Minibinder variants against UPF0201 protein BA066_04495

The target is UPF0201 protein BA066_04495, from the TACK group.

Target sequence: MRGKCGRHAQGLLPEDGSPTTTGGDRGILGEEVPGLGLDNRLSLRVVLEAEVYPTEDERRVMQAMKTIVPFSEEVDDVEVLEGPVKLIRVRKEGHDSLSKLRSSLRNNRVLDTARSLLLSKRGEIRPLRFHKQAAMVGRINLVDDEEFSPMGAIVLRIEYEGDPTILADWLAPKTERGRPVGEATLQDLLRGRREVSNI

Starting binder sequence: DEELRRAIRERERIIHALKHVMKGYADIALYALAQVDKLRASGGSPELRRFYEQVAEDAKNSHEAVKDIFRALFRQIMALERELAS

Folding the sequences together gives this model.
Amino acid sequence: MRGKCGRHAQGLLPEDGSPTTTGGDRGILGEEVPGLGLDNRLSLRVVLEAEVYPTEDERRVMQAMKTIVPFSEEVDDVEVLEGPVKLIRVRKEGHDSLSKLRSSLRNNRVLDTARSLLLSKRGEIRPLRFHKQAAMVGRINLVDDEEFSPMGAIVLRIEYEGDPTILADWLAPKTERGRPVGEATLQDLLRGRREVSNI
Amino acid sequence: DEELRRAIRERERIIHALKHVMKGYADIALYALAQVDKLRASGGSPELRRFYEQVAEDAKNSHEAVKDIFRALFRQIMALERELAS
């Protein structure tokens, strides 16, 4: 039985001339789950997979996977599918499962690359793929769909009920001069829609 | 900073050049182990089975050596990236 709840909204909203519809200072919203009145929060699920070749150490591959999405074998849904090449599959729920990756994409300044790989031309969510050996040493190294990945990549599939563009704006926003722009807030992600634009 | 970026690109080139070697050793091991399984199931030559077992072991060792090179190169890239950010 899974014990993790991914609802985690902490942050002080910026002090600005916010519209009256949001109330005064958008400060400390979501410090705790505000209550059960958010029944329409959209689900976000994560499936993380990696192959294990007979020349590989299963523990090391699993450790590399934790570089992308932290998980615990004791509490998370972790499967090892047997075969000539094994498959490790991890299922997690909630946006918290992506918090480390979200930070890493910013710190490594790869937001534009991640966004271009995350969204198809039709606006659909695509899997993200990561270099397995880079992950073993703690490096986030995105691999595009056309790049050959020895022994497979670490594959992250994100299942999100809302608009894929909102997921992209939260996880891997566009940049201008190296700065994220047009970021979705956590509330945008949880509701599955942006606040109506001022224009 | 151009010297640092060049050093990163050199290491990325080596990683790219070696990725097929890494895959090749993994595929050799898979093939050899499949042959071992077939020989056991059919009652085939113990000497031929032992040969394929040795091929698989050698491929595993070679594959591990290539993996060590990849990890070392990625650690060096990370160190260079930190220096660029400073």

All structures and outcomes here come from computation, and none has been measured in an experiment.

1. Problem: Would the binder's H63Y variant bind more weakly or more strongly than the starting design? Solution: Far more weakly, the prediction says. On the binder's second helix, H63 hydrogen-bonds to target T55, including its backbone, and rests against target M151. Tyrosine yields no reliable binding arrangement, perhaps because its larger ring cannot reproduce those bonds. The start remains the working design, on which the next edits are made.

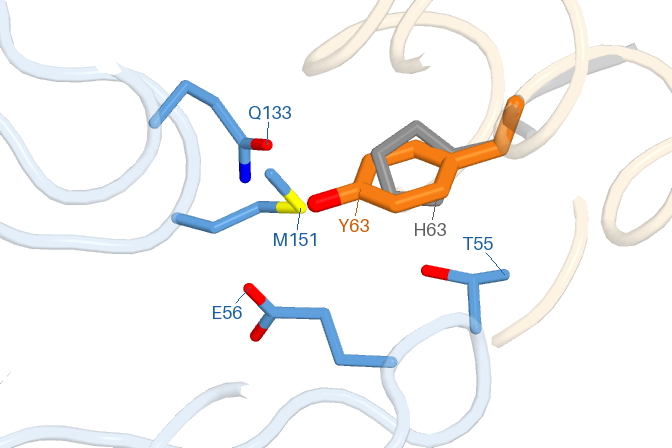
H63Y overlaid on the earlier pose, with the old side chain gray, the new one orange, and target T55, E56, Q133 and M151 blue. Dashes in these pictures mark polar contacts in a single prediction; the discussion ignores those that don't recur across predictions.

2. Problem: Are H63E and R71S together favorable for binding? Solution: No, they are predicted to be highly unfavorable. They remove the histidine's hydrogen bonds and a second-helix arginine that hydrogen-bonds to target Q133 and touches M136 and V137. No dependable complex emerges, and the blame cannot be divided.

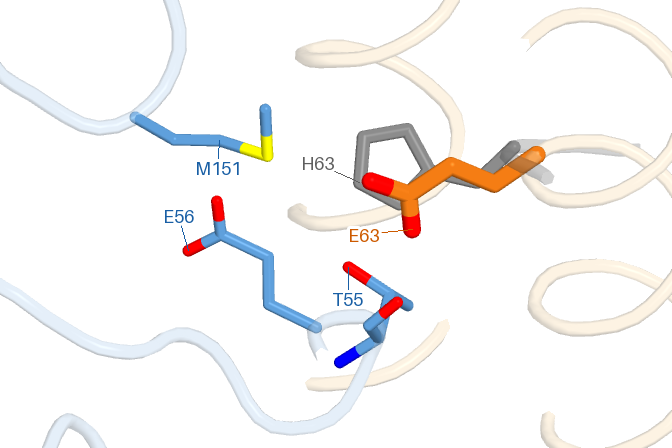
H63E overlaid on the earlier pose, near target T55, E56 and M151.

3. Problem: What does E81R do to affinity? Solution: It sharply lowers predicted affinity. Binder E81, near the end of the second helix, forms a salt bridge with target R139. The variant has no trustworthy placement, plausibly because attraction becomes repulsion between two arginines.

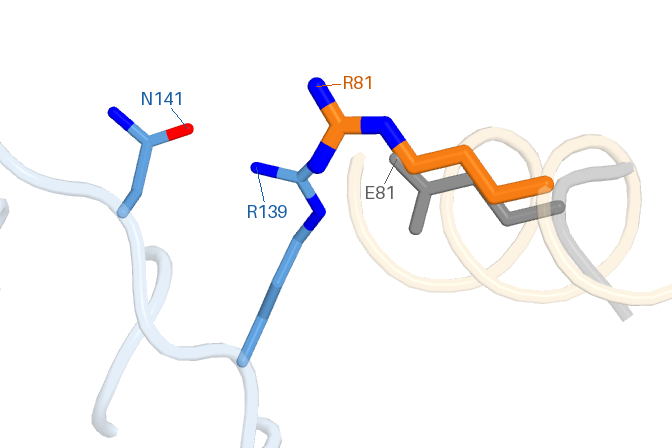
E81R overlaid on the earlier pose, near target R139 and N141.

4. Problem: After H63F, does the binder attach better? Solution: No, it is expected to attach far less well. Phenylalanine keeps a ring but cannot hydrogen-bond to target T55, and the binder finds no convincing position. A ring alone appears insufficient here.

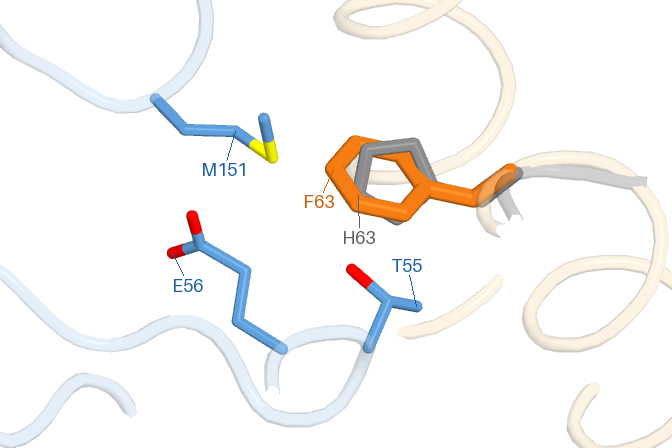
H63F overlaid on the earlier pose, near target T55, E56 and M151.

5. Problem: Can the K19G variant out-bind the working design? Solution: Yes, it is predicted to. Binder K19, on the first helix, lies against target loop residues F148 and P150, which glycine only grazes. Binder F74 gains target V137 and R139, while binder K67 loses target T55 and Q133. Removing a long, charged chain beside a nonpolar patch may help, though the contacts leave the cause unclear. K19G is carried forward.

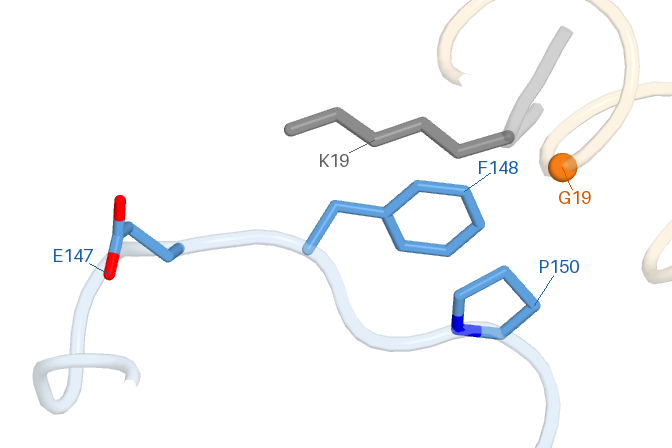
K19G beside target E147, F148 and P150.

6. Problem: Would L30R with E81N bind more weakly or more strongly? Solution: Far more weakly, as modelled. Binder L30, on the first helix, nestles among target Y53, P54, P84 and V85. One edit brings charge to this largely nonpolar patch, and the other removes the charge paired with target R139. Either could explain the lack of a reliable complex.

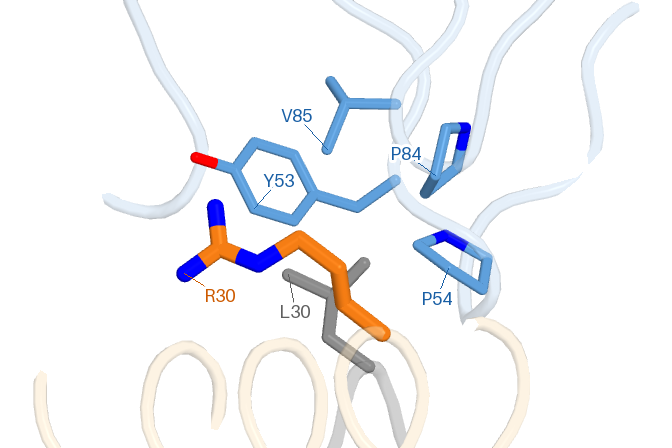
L30R with target Y53, P54, P84 and V85.

7. Problem: Is E81Y a favorable edit? Solution: No, it is computed to be very unfavorable. Neutral tyrosine cannot keep the salt bridge to target R139, and the binder's placement becomes uncertain. This suggests that the negative charge itself matters.

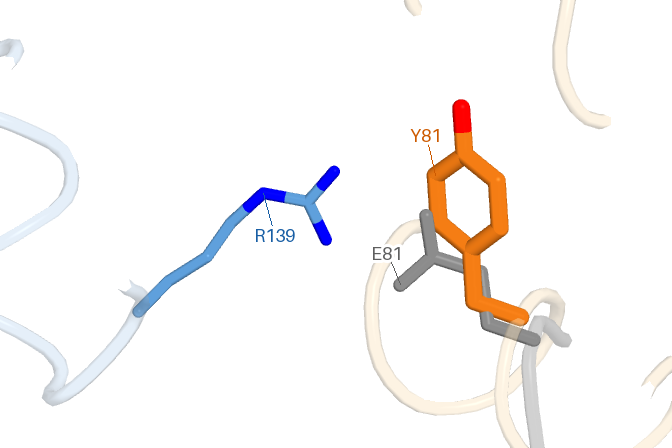
E81Y overlaid on the earlier pose, near target R139.

8. Problem: What do F70Y and E81L do to affinity? Solution: They greatly lower predicted affinity. Binder F70, on the second helix, leans on target H131 and Q133. The edits add a hydroxyl there and remove the acid facing target R139, leaving no credible complex. The lost charge may suffice, so F70Y cannot be judged separately.

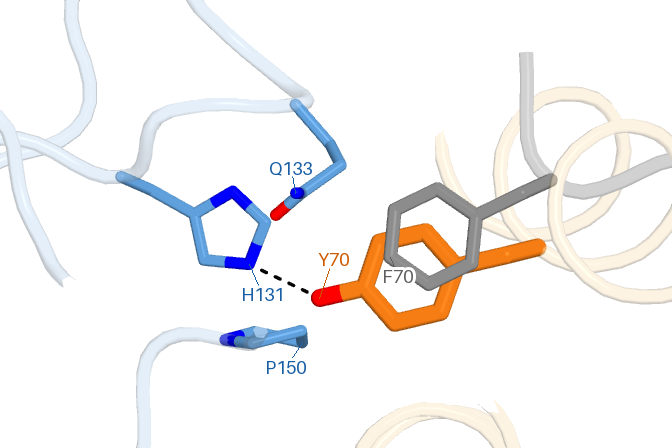
F70Y with target H131, Q133 and P150.

9. Problem: After L30K, does the binder attach better? Solution: No, its modelled attachment is much poorer. Leucine touches target Y53, P54, P84 and V85, whereas lysine keeps only V85. These loops seem to prefer a branched hydrocarbon to a flexible, charged chain.

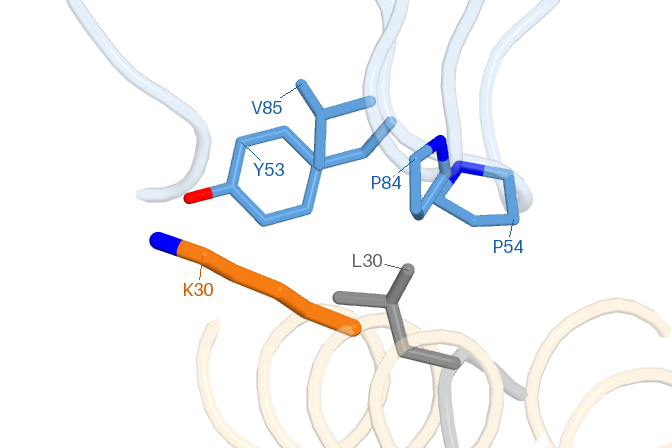
L30K with target Y53, P54, P84 and V85.

10. Problem: Can the F74W variant out-bind the working design? Solution: No, it is predicted to fall far short. Binder F74, on the second helix, sits against target H131, A134, V137 and R139. With tryptophan the binder docks differently, and W74 meets target P84 and V85. The original site probably cannot accommodate the larger ring.

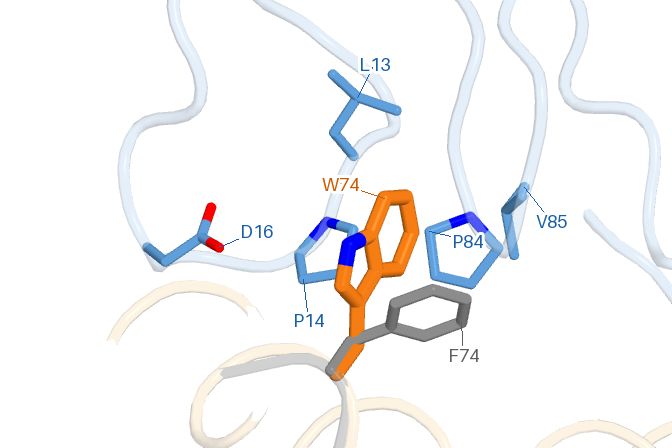
F74W with the old binder overlaid on the new pose, near target L13, P14, D16, P84 and V85.

11. Problem: Would the K67L variant bind more weakly or more strongly? Solution: Far more strongly, by prediction. In the working design, second-helix K67 has no lasting partner. Leucine settles against target R60, Q133 and M136, and binder E64 gains a salt bridge to target R60. The likely benefit is added nonpolar contact and less positive charge near that arginine. K67L joins the working design.

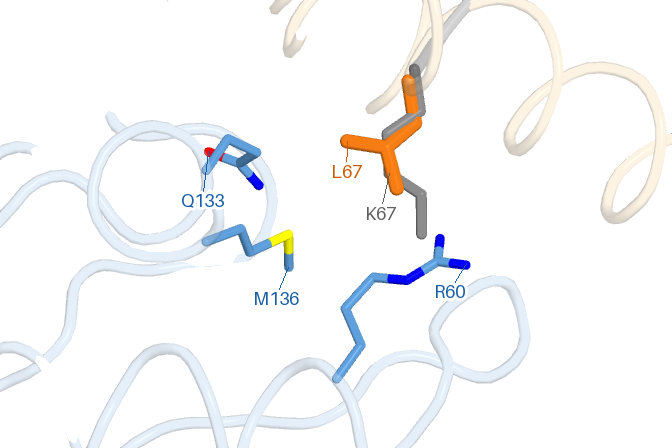
K67L with target R60, Q133 and M136.

12. Problem: Is E64H favorable for binding? Solution: No, the prediction is unfavorable. This second-helix position trades its salt bridge with target R60 for a hydrogen bond to the backbone of target T55. Binder L67 loses target R60 and Q133, and binder M22 also loses Q133. The new hydrogen bonding apparently fails to compensate.

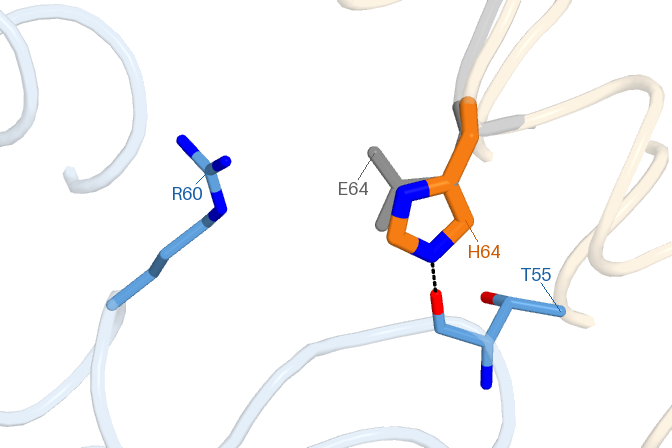
E64H with target T55 and R60.

13. Problem: What does R71D do to affinity? Solution: It leaves predicted affinity about unchanged. Binder R71 holds a positive charge near target R60; aspartate forms a salt bridge there instead and still touches target V137. However, binder E64 loses its own bridge to that arginine, so the effects may cancel.

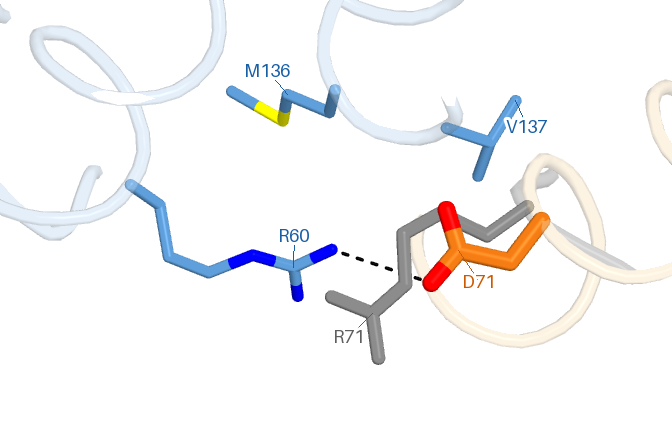
R71D with target R60, M136 and V137.

14. Problem: After E64S and I77T, does the binder attach better? Solution: No, it is expected to attach less well. Binder E64's bridge to target R60 goes, as does second-helix I77's faint contact with target R139, and neither replacement finds a steady partner. Binder D68 takes over the bridge, but binder M22 and L67 lose target Q133. Neither edit is isolated as the cause.

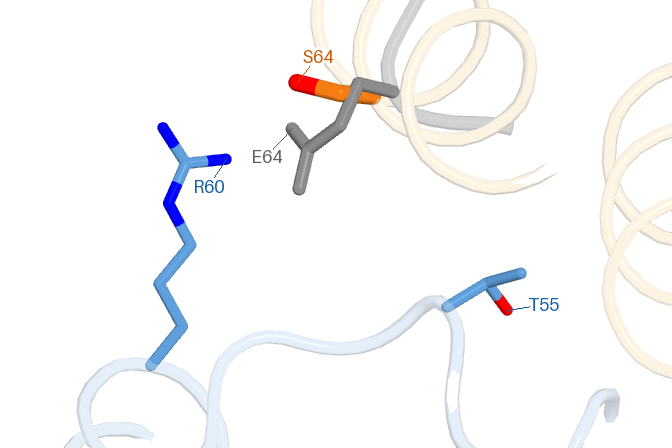
E64S with target T55 and R60.

15. Problem: Can F70V with R71E out-bind the working design? Solution: Yes, as computed, it can. Binder E71 replaces a like-charge encounter with a salt bridge to target R60, taking over from binder E64. Binder V70 gives up target H131 and only brushes Q133, while binder H16 gains target F148. Since R71D makes a similar bridge without benefit, charge reversal alone may not explain the gain. Both edits are carried forward.

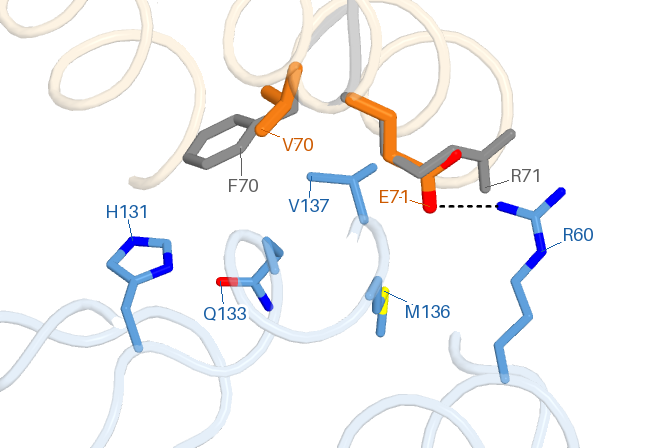
R71E and F70V with target R60, H131, Q133, M136 and V137.

16. Problem: Would E12W with R75V bind more weakly or more strongly? Solution: Probably neither; predicted binding is roughly equal. On the first helix, tryptophan reaches target H131 and N141, where glutamate has no stable contact. On the second, valine touches target V137 as arginine does. The extra contact brings no evident benefit, and neither edit is kept.

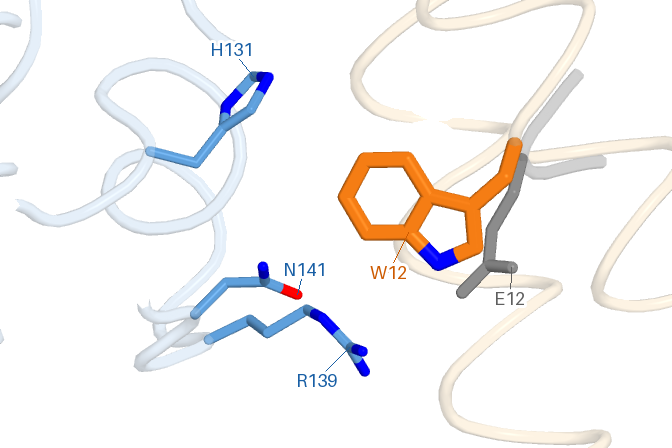
E12W with target H131, R139 and N141.

17. Problem: Are V70F and R75Q together favorable? Solution: No, they are modelled as unfavorable. Binder F70 regains target H131 and Q133, but binder F74 loses both, and binder M22 loses Q133. Binder Q75 only skims target V137. The two rings may compete for one surface, although R75Q could also be responsible.

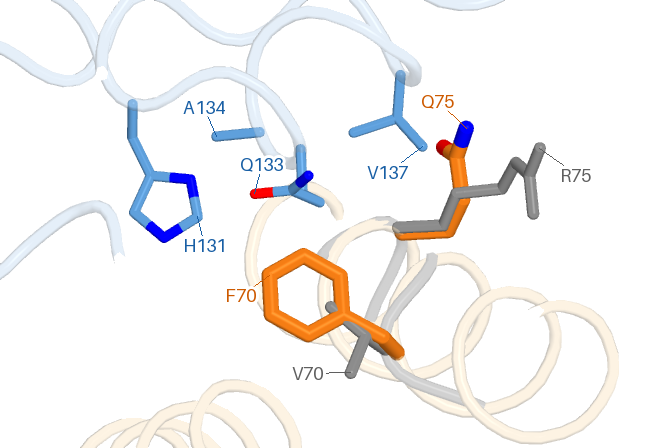
V70F and R75Q with target H131, Q133, A134 and V137.

18. Problem: What do K60R and L67E do to affinity? Solution: They leave predicted affinity about the same. Second-helix position 60 touches target T55 with either side chain. Binder E67 keeps target M136, loses Q133 and approaches the like-charged target E56, while binder E71 gains M136. The contacts do not clearly explain this tolerance, and the working design is unchanged.

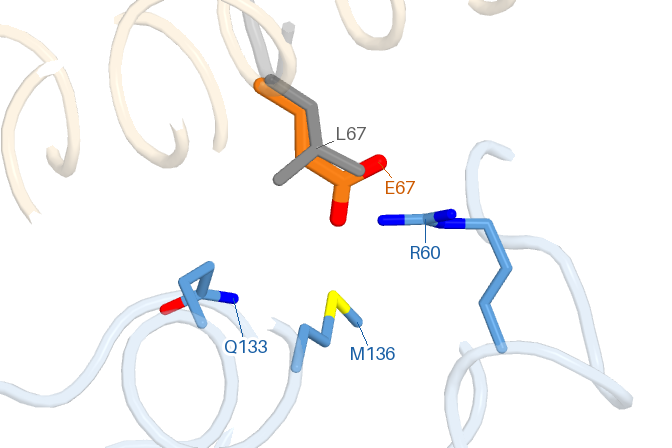
L67E with target R60, Q133 and M136.

The best design overall is variant 15, which carries K19G, K67L, F70V and R71E and is predicted to bind far better than the start.

Its sequence: DEELRRAIRERERIIHALGHVMKGYADIALYALAQVDKLRASGGSPELRRFYEQVAEDAKNSHEAVLDIVEALFRQIMALERELAS

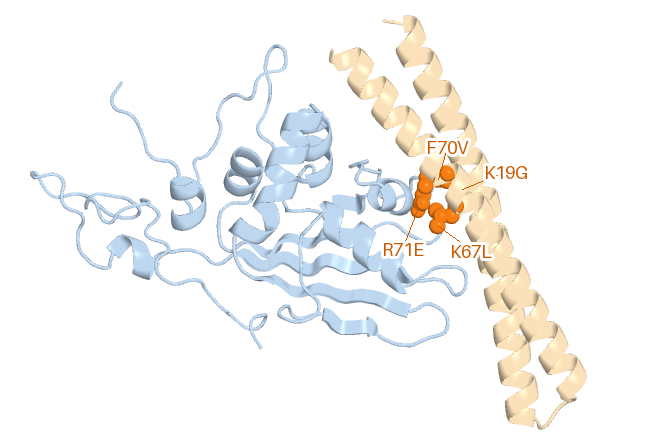
The final complex, with the target pale blue, the binder pale orange, and side chains that differ from the start as orange spheres.

On the binder's first helix, the predictions favor nonpolar contact: L30 against target Y53, P54, P84 and V85, flanked by binder A26 and L33. Binder M22 meets target Q133 and M151, and several variants with weaker predicted binding lose its Q133 contact. At binder position 19, glycine is preferred to lysine.

On the second helix, they favor H63 for hydrogen bonding to target T55, F74 against target H131, A134 and V137, and the acidic E81 opposite target R139. Near target R60, they favor leucine over lysine at 67 and an acid at 64 or 71 to form a salt bridge, with V70 and E71 supported as a pair.

They disfavor positive charge at binder positions 30 and 81, a neutral replacement for E81, larger rings at 63 or 74, and giving up E64 while it holds the bridge to target R60.